# Antibody variants against an electron transfer flavoprotein domain-containing protein

The starting design was an antibody Fv set against two helical stretches, and the loops following them, on an electron transfer flavoprotein domain-containing protein from Gammaproteobacteria. All structures and binding effects described here were computed, not measured.

Target sequence, possibly one domain of the protein: MQKQILIVALDKRSEALRMAAGLTLLDDPVKVALCGEAGADAEEHLEALDFADVPVQQLEPDSDEGMRALAREITTADAVYIV

Starting design: VH: EVQLVESGGGLVQPGGSLRLSCAASGFTFSLHRMNWVRQAPGKGLEWVGEIRPEIRNYTTHYAESVKGRFTISRDDSKNSLYLQMNSLKTEDTAVYYCARSVMFKRLGGNNHYGLDPWGQGTTVTVSS VL: DIVMTQTPLSLSVTPGQPASISCKSSQSLYMGFKGTLLNWVLQKPGQSPQRLIYEASNRDSGVPDRFSGSGSGTDFTLKISRVEAEDVGVYYCMQGRRLVTFGQGTKLEIK

Predicted starting complex, target first:
Amino acid sequence: MQKQILIVALDKRSEALRMAAGLTLLDDPVKVALCGEAGADAEEHLEALDFADVPVQQLEPDSDEGMRALAREITTADAVYIV
Amino acid sequence: EVQLVESGGGLVQPGGSLRLSCAASGFTFSLHRMNWVRQAPGKGLEWVGEIRPEIRNYTTHYAESVKGRFTISRDDSKNSLYLQMNSLKTEDTAVYYCARSVMFKRLGGNNHYGLDPWGQGTTVTVSS
Amino acid sequence: DIVMTQTPLSLSVTPGQPASISCKSSQSLYMGFKGTLLNWVLQKPGQSPQRLIYEASNRDSGVPDRFSGSGSGTDFTLKISRVEAEDVGVYYCMQGRRLVTFGQGTKLEIK
Repeated sequence: MQKQILIVALDKRSEALRMAAGLTLLDDPVKVALCGEAGADAEEHLEALDFADVPVQQLEPDSDEGMRALAREITTADAVYIV
Repeated sequence: EVQLVESGGGLVQPGGSLRLSCAASGFTFSLHRMNWVRQAPGKGLEWVGEIRPEIRNYTTHYAESVKGRFTISRDDSKNSLYLQMNSLKTEDTAVYYCARSVMFKRLGGNNHYGLDPWGQGTTVTVSS
Repeated sequence: DIVMTQTPLSLSVTPGQPASISCKSSQSLYMGFKGTLLNWVLQKPGQSPQRLIYEASNRDSGVPDRFSGSGSGTDFTLKISRVEAEDVGVYYCMQGRRLVTFGQGTKLEIK
């Protein structure tokens, strides 16, 4: 049984992206909510996620629209990891 | 058995249009990128384009040689991939193959990165 | 686009003798933990293409061990230790790191 995994890249955004890329080796689908800019060191991880067709959604949780989008992603996921 | 079967090829005049289909079976079609690849008579393989799964909003990419004239689409409920070819030119004459992209690898699985499988091909001839 | 260059474009080999095909990419095909995104594809006469080698050096299921792939970065080689009649066809290298591009193909014939 597949479970929808959500990675919220909040504080340690490059680490969150690396973790998400590694999770693509498992059966469960992965989505990423990227809450801010990732540094240049994350480029490799973003490429790996794009290669695996993992959606990476850029969100501004300080805005109403961004907060609503994040809440929707959280409520539809089976497991949420905030990094 | 994983299988891809192309259809819809034929003879068409320059400037005409043709729609190719690819029927998929034996795998979860909706999770995979799909590709069209063509081969002109006596020539090598040329990638035509790709379409990504629904989770990536069906985003498409095309070779420069067909951009603006060809459109790739899919119907996940019918396990079908399509190629709409408009403004056809004689240089579009080729055998057209569909092929599945494997873009994720499961630990201990048999899925390997690359194009696998390929269909048998369907022939498009663009001639006066 | 990543350009793939194959040499030779044609190869005529006596049965039982080795064959070697080179493929060079204009950019590295390495993608971290996903490895090197280079396939070798064989098209036998009258057939559709089929994957032979994945990740530069791994044989696909059912591929005889006389086929071996090697290389990394931008330089790759496919070797057949002892060519057999069933090996005739056109061999393509293919990159899958950024979209897809193929080499020109190498036609293998038996002398």

Numbering is sequential along each chain rather than by an antibody scheme. Heavy-chain Arg33, Arg52 and Arg56 gathered around target Asp50 and Asp53. Next door, target Phe51 lay among heavy-chain Met103 and Tyr113 and light-chain Met31, Lys34 and Leu37. Light-chain Phe33 rested on the helix bearing target Ala21, while light-chain Arg97 and Arg98 paired with target Glu47.

Each round changed the best design so far, called the template, and was judged against it.

## Round 1: light-chain M31L

Light-chain Met31, in CDR-L1, lay against target Glu47 and Phe51. The predicted effect of M31L was to strengthen binding.

Leucine kept those contacts and also reached target Ala48. Its branched, less flexible side chain probably fitted this helix face more closely. The change was carried forward.

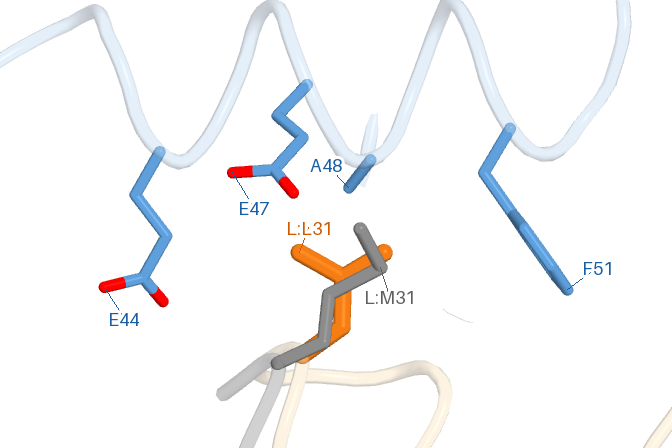
Light-chain M31L, with the old side chain in gray, the new one in orange, and target Glu44, Glu47, Ala48 and Phe51 in blue. Only one of the repeated predictions is pictured each time, with dashes for its possible hydrogen bonds; a bond that most other predictions lack is treated as absent in the text.

## Round 2: heavy-chain P53L + light-chain R97K

Heavy-chain Pro53, in CDR-H2, touched target Asp53, and light-chain Arg97, in CDR-L3, formed a salt bridge with target Glu47. The P53L + R97K variant's modelled affinity was lower than the template's.

Leucine still met the aspartate and lysine still paired with the glutamate. The contacts therefore did not explain the loss, and neither change could be singled out.

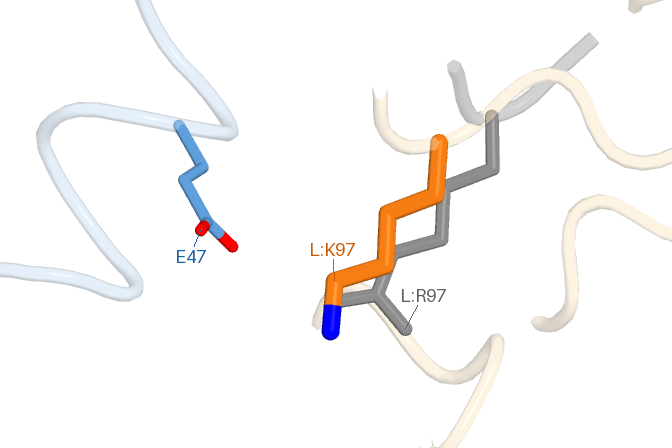
Light-chain R97K beside target Glu47.

## Round 3: heavy-chain R56N

Heavy-chain Arg56, in CDR-H2, formed salt bridges with target Asp50 and Asp53 and a hydrogen bond to the Asp50 backbone. Carrying R56N, the binder was predicted to bind far worse than the template.

Asparagine managed only a hydrogen bond to target Asp53. A short, neutral amide presumably could not replace a long cation spanning neighbouring carboxylates.

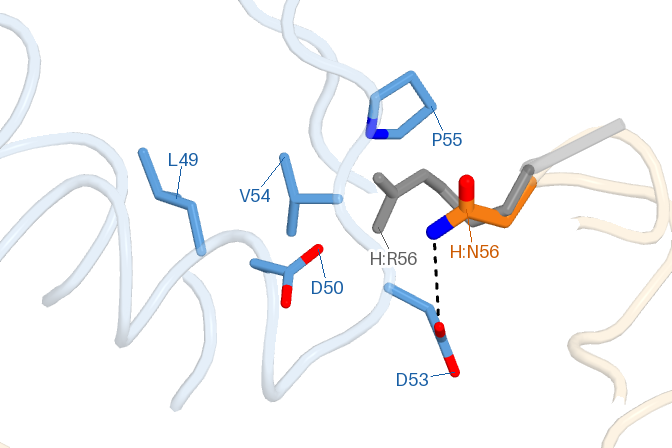
Heavy-chain R56N with target Asp50, Asp53 and their neighbours.

## Round 4: heavy-chain R33S + R106E

Heavy-chain Arg33, in CDR-H1, paired with target Asp53 and hydrogen-bonded to the backbone of Asp50 and Phe51. Heavy-chain Arg106, in CDR-H3, only grazed target Leu25. R33S + R106E yielded a binder expected to grip far less firmly than the template.

The variant could not be placed reliably, so its contacts were unknown. Losing the Arg33 network was a plausible cause, but adding negative charge near an acidic surface may also have hurt.

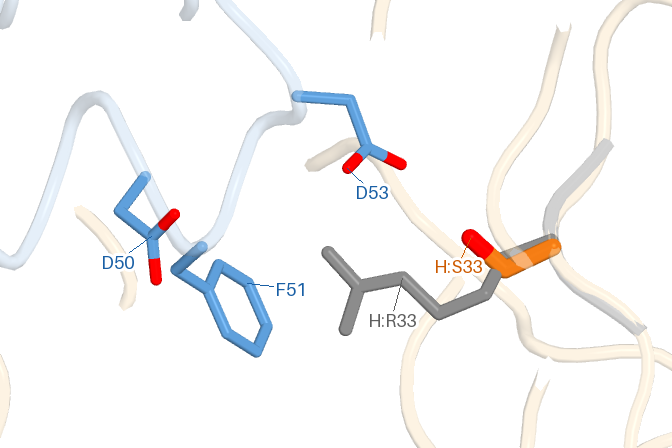
Heavy-chain R33S, laid onto the earlier design's pose, with target Asp50, Phe51 and Asp53.

## Round 5: light-chain L31H

Light-chain Leu31 sat against target Glu47, Ala48 and Phe51. What L31H did to computed binding was weaken it greatly.

No trustworthy bound arrangement emerged. A flat, polar imidazole may have been a poor match for a spot that accommodated the nonpolar side chains of methionine and leucine.

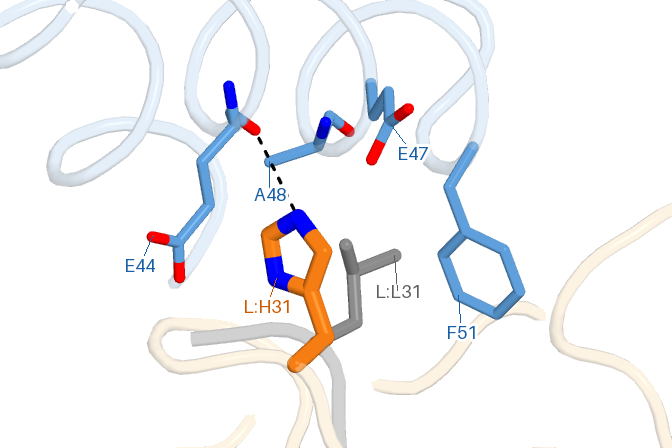
Light-chain L31H with target Glu44, Glu47, Ala48 and Phe51.

## Round 6: heavy-chain F104I + light-chain G96I

Heavy-chain Phe104, in CDR-H3, had no consistent contact with the target, and light-chain Gly96, in CDR-L3, just brushed target Phe51. Predicted affinity for F104I + G96I came out higher than for the template.

Heavy-chain Ile104 now met target Ala52, and light-chain Ile96 pressed against target Phe51. Extra nonpolar contact around the end of this helix probably helped, although the credit could not be divided. Both changes entered the template.

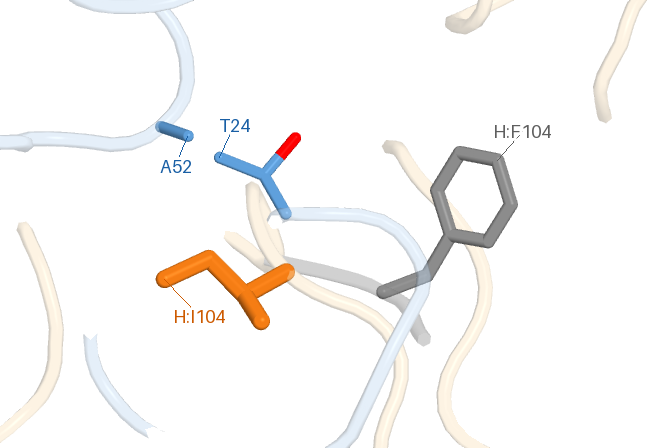
Heavy-chain F104I with target Thr24 and Ala52.

## Round 7: heavy-chain P53D + light-chain F33L

Heavy-chain Pro53 rested on target Asp53, while light-chain Phe33, in CDR-L1, covered target Arg18, Ala21, Gly22 and Leu25. With P53D + F33L, the binder was modelled as binding far worse than the template.

The new aspartate put a negative charge close to target Asp53, and the leucine reached only target Leu25. Repulsion and reduced coverage of the helix could both have contributed.

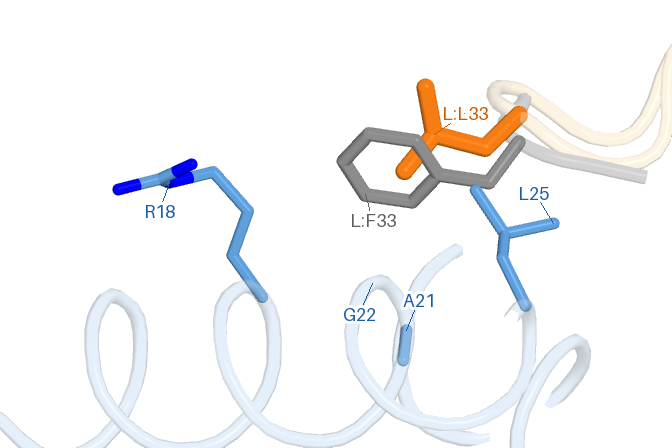
Light-chain F33L with target Arg18, Ala21, Gly22 and Leu25.

## Round 8: light-chain G32E

Light-chain Gly32, in CDR-L1, hydrogen-bonded through its backbone to target Glu44. G32E produced a binder predicted to hold the target more firmly than the template did.

In place of that bond, the glutamate formed a salt bridge with target Arg18. Reaching a basic residue at the edge of a mostly acidic site may have supplied some of the gain. The change was kept.

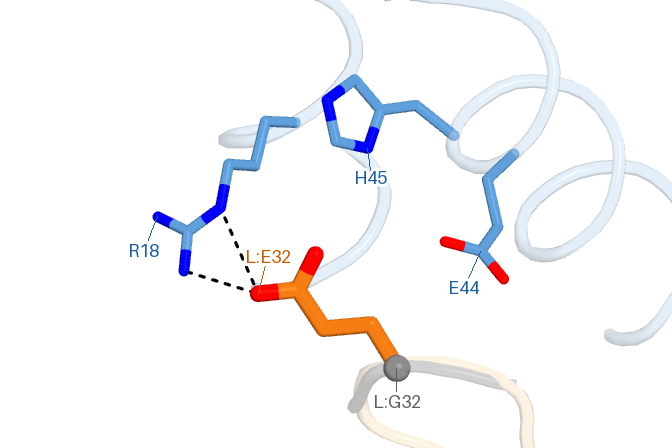
Light-chain G32E with target Arg18, Glu44 and His45.

## Round 9: heavy-chain R33Y + light-chain L31H

Heavy-chain Arg33 held target Asp53 and the backbone of Asp50 and Phe51. Light-chain Leu31 contacted target Glu44, Glu47, Ala48 and Phe51. Together, R33Y + L31H sharply weakened predicted binding.

The variant's position on the target was too uncertain to interpret. L31H had already caused a large loss alone, so this round said little about tyrosine as a substitute for the arginine.

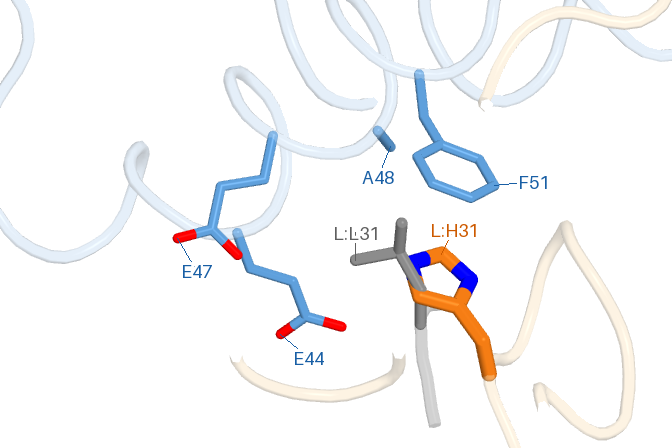
Light-chain L31H near target Glu44, Glu47, Ala48 and Phe51.

## Round 10: heavy-chain R56Y + R106N

Heavy-chain Arg56 bridged target Asp50 and Asp53 and leaned on Pro55, whereas heavy-chain Arg106 scarcely reached target Asp27. The R56Y + R106N variant's computed affinity was far below the template's.

Tyrosine hydrogen-bonded to target Asp50 and lay along Asp53, Val54 and Pro55. Asparagine settled against target Asp27, and light-chain Glu32 gained a backbone hydrogen bond to target Glu44. Read alongside round 3, this suggested that added contact could not make up for the charge lost at heavy-chain position 56, though R106N may have shared the blame.

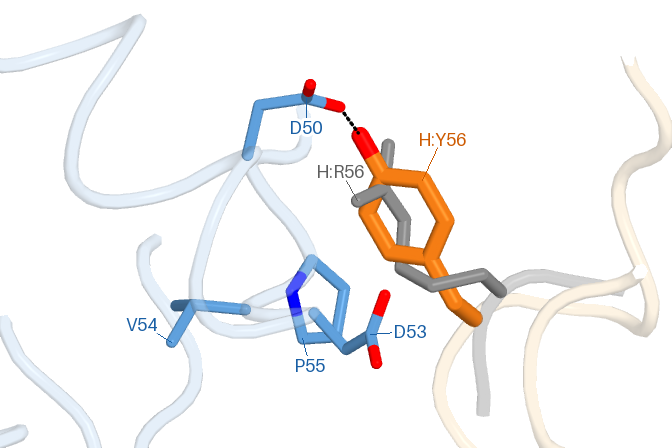
Heavy-chain R56Y with target Asp50, Asp53, Val54 and Pro55.

## Round 11: light-chain F33V

The ring of light-chain Phe33 spanned target Arg18, Ala21, Gly22 and Leu25. Carrying F33V, the binder was expected to bind about as well as the template, which stayed in place.

Valine retained target Ala21, Gly22 and Leu25. Light-chain Glu32 lost its salt bridge to target Arg18, hydrogen-bonded to His45 and sat against the like-charged Glu44. Light-chain Arg97 and Arg98 also lost their close packing with target Glu47. Apparently neither the ring nor the Arg18 bridge was indispensable while a nonpolar side chain covered this patch.

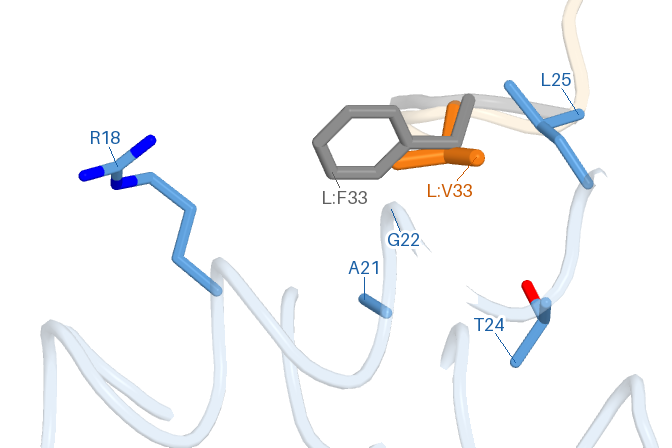
Light-chain F33V with target Arg18, Ala21, Gly22, Thr24 and Leu25.

## Round 12: heavy-chain P53I

Heavy-chain Pro53 lay against target Asp53. P53I gave a binder whose modelled grip was about as firm as the template's, and it was not adopted.

Isoleucine made the same contact, although heavy-chain Ile104 came away from target Ala52. The proline ring itself seemed unnecessary here.

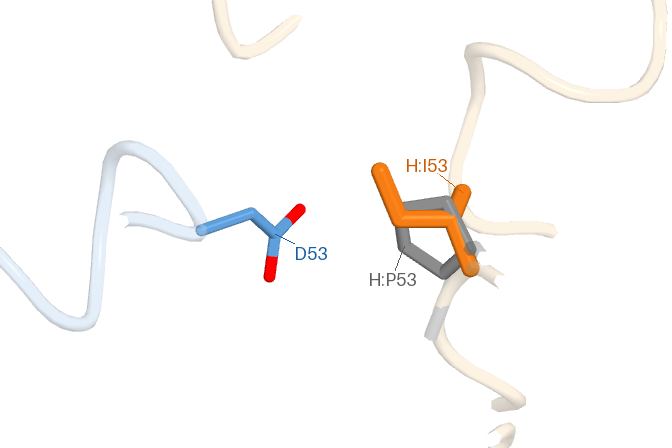
Heavy-chain P53I beside target Asp53.

## Round 13: light-chain F33N

Light-chain Phe33 lay along the target helix from Arg18 to Leu25. The effect of F33N was to weaken predicted binding.

Asparagine only skimmed target Ala21, Gly22 and Leu25. Light-chain Glu32, Arg97 and Arg98 shifted their contacts just as they had with valine, so the likelier cause was the polar amide's poor contact with this nonpolar patch.

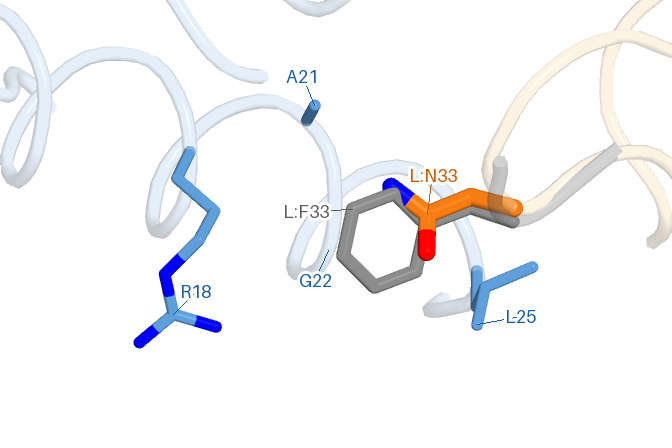
Light-chain F33N with target Arg18, Ala21, Gly22 and Leu25.

## Round 14: light-chain E32G + K34I

In CDR-L1, light-chain Glu32 paired with target Arg18, while light-chain Lys34 hydrogen-bonded to target Thr24 and lay against Phe51. The E32G + K34I variant had lower predicted affinity than the template.

Glycine returned to its backbone bond with target Glu44, and isoleucine touched target Ala48 and Phe51. Light-chain Phe33 traded target Leu25 for His45, and light-chain Arg97 and Arg98 sat less snugly on target Glu47. Undoing round 8 probably accounted for some of the loss, leaving the effect of K34I unresolved.

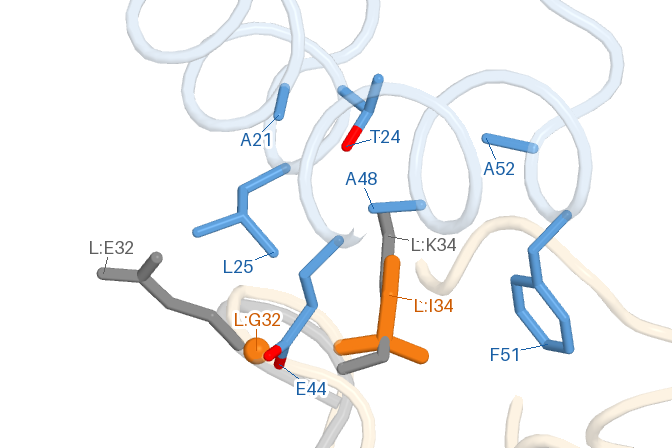
Light-chain E32G + K34I with target residues including Thr24, Glu44, Ala48 and Phe51.

## Round 15: heavy-chain K105Y + light-chain F33L

Heavy-chain Lys105, in CDR-H3, made glancing contact with target Leu25, and light-chain Phe33 covered target Arg18, Ala21, Gly22 and Leu25. With K105Y + F33L, the binder was computed to bind worse than the template.

Tyrosine hardly engaged target Leu25 and Asp27, and leucine held only target Ala21. Light-chain Glu32 gained a backbone hydrogen bond to target Glu44 but brought its own charge close to that acid. Reduced helix coverage was a plausible cause, though this pair did not isolate it.

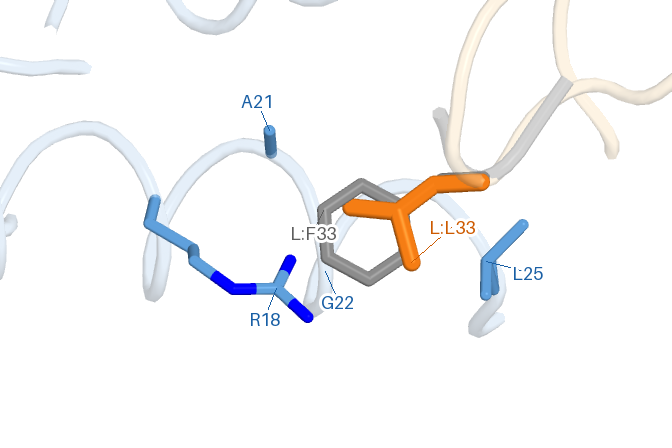
Light-chain F33L beside target Arg18, Ala21, Gly22 and Leu25.

## Round 16: heavy-chain M103F

Heavy-chain Met103, in CDR-H3, formed part of the wall around target Phe51. M103F yielded a binder predicted to grip about as firmly as the template, so methionine stayed.

Phenylalanine also contacted target Phe51, and heavy-chain Arg106 picked up target Asp27 and Pro29 without evident benefit. Either large hydrophobic side chain seemed adequate here.

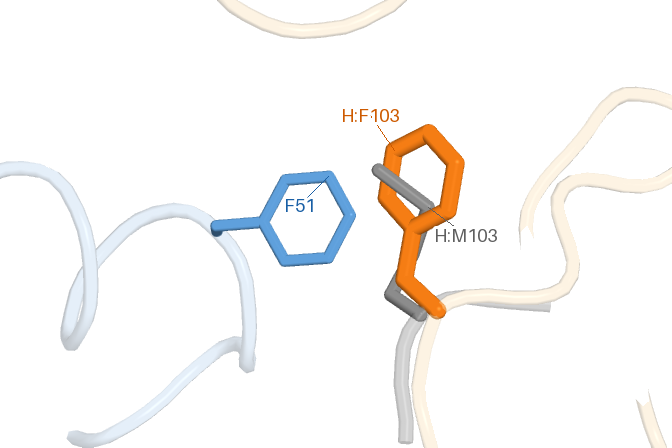
Heavy-chain M103F beside target Phe51.

## Round 17: light-chain F33L

Light-chain Phe33, resting on target Arg18, Ala21, Gly22 and Leu25, was changed to leucine with no accompanying change. On its own, F33L weakened modelled binding.

Leucine kept target Arg18 and Ala21 but missed Gly22 and Leu25. Light-chain Glu32 again made a backbone bond to target Glu44, with their like charges close together. Since the smaller valine had been tolerated, shape and coverage probably mattered more than size. F33L could thus have contributed to the losses in rounds 7 and 15.

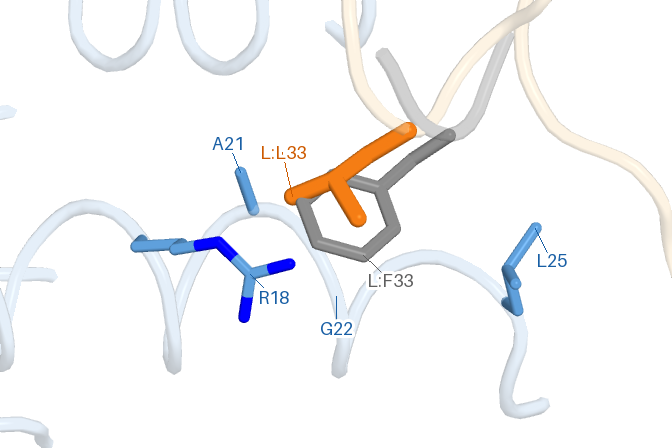
Light-chain F33L against target Arg18, Ala21, Gly22 and Leu25.

## The top-ranked design

The best design combined heavy-chain F104I with light-chain M31L + G32E + G96I, from rounds 1, 6 and 8. It was predicted to bind far better than the start, and its interface was modelled with confidence.

Final design: VH: EVQLVESGGGLVQPGGSLRLSCAASGFTFSLHRMNWVRQAPGKGLEWVGEIRPEIRNYTTHYAESVKGRFTISRDDSKNSLYLQMNSLKTEDTAVYYCARSVMIKRLGGNNHYGLDPWGQGTTVTVSS VL: DIVMTQTPLSLSVTPGQPASISCKSSQSLYLEFKGTLLNWVLQKPGQSPQRLIYEASNRDSGVPDRFSGSGSGTDFTLKISRVEAEDVGVYYCMQIRRLVTFGQGTKLEIK

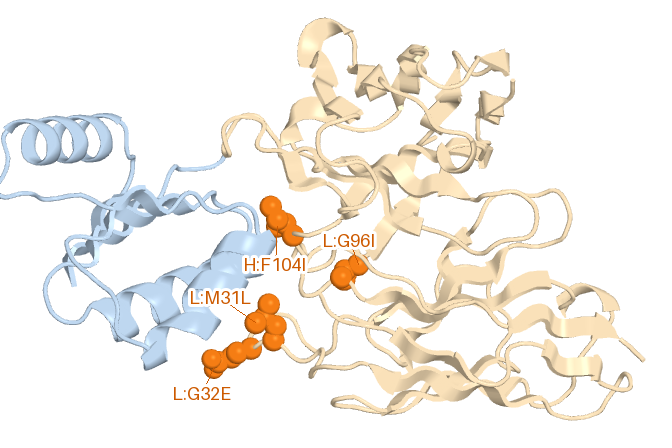
The whole final complex, with the target in pale blue, the binder in pale orange and the side chains that differ from the start as orange spheres.

## What this target wants from a binder

At target Asp50 and Asp53, the predictions favored long, positive side chains, supplied by heavy-chain Arg33, Arg52 and Arg56. The evidence was cleanest for Arg56, since Arg33 was changed only in pairs and Arg52 never. Light-chain Arg97 and Arg98 similarly matched target Glu47, while glutamate was preferred to glycine at light-chain position 32, near target Arg18.

Around target Phe51 and Ala52, they favored a nonpolar enclosure: leucine at light-chain position 31, isoleucines at light-chain 96 and heavy-chain 104 as a pair, and methionine or phenylalanine at heavy-chain 103. Heavy-chain Tyr113 and light-chain Lys34 and Leu37 completed it. Light-chain position 33 did best with phenylalanine or valine, each of which covered target Ala21, Gly22 and Leu25 together.

The predictions argued against neutralizing heavy-chain Arg56, against histidine at light-chain 31, and against leucine or asparagine at light-chain 33. On the less direct evidence of paired changes, they also disfavored replacing heavy-chain Arg33 or putting an acid at heavy-chain 53, next to the target's own aspartate.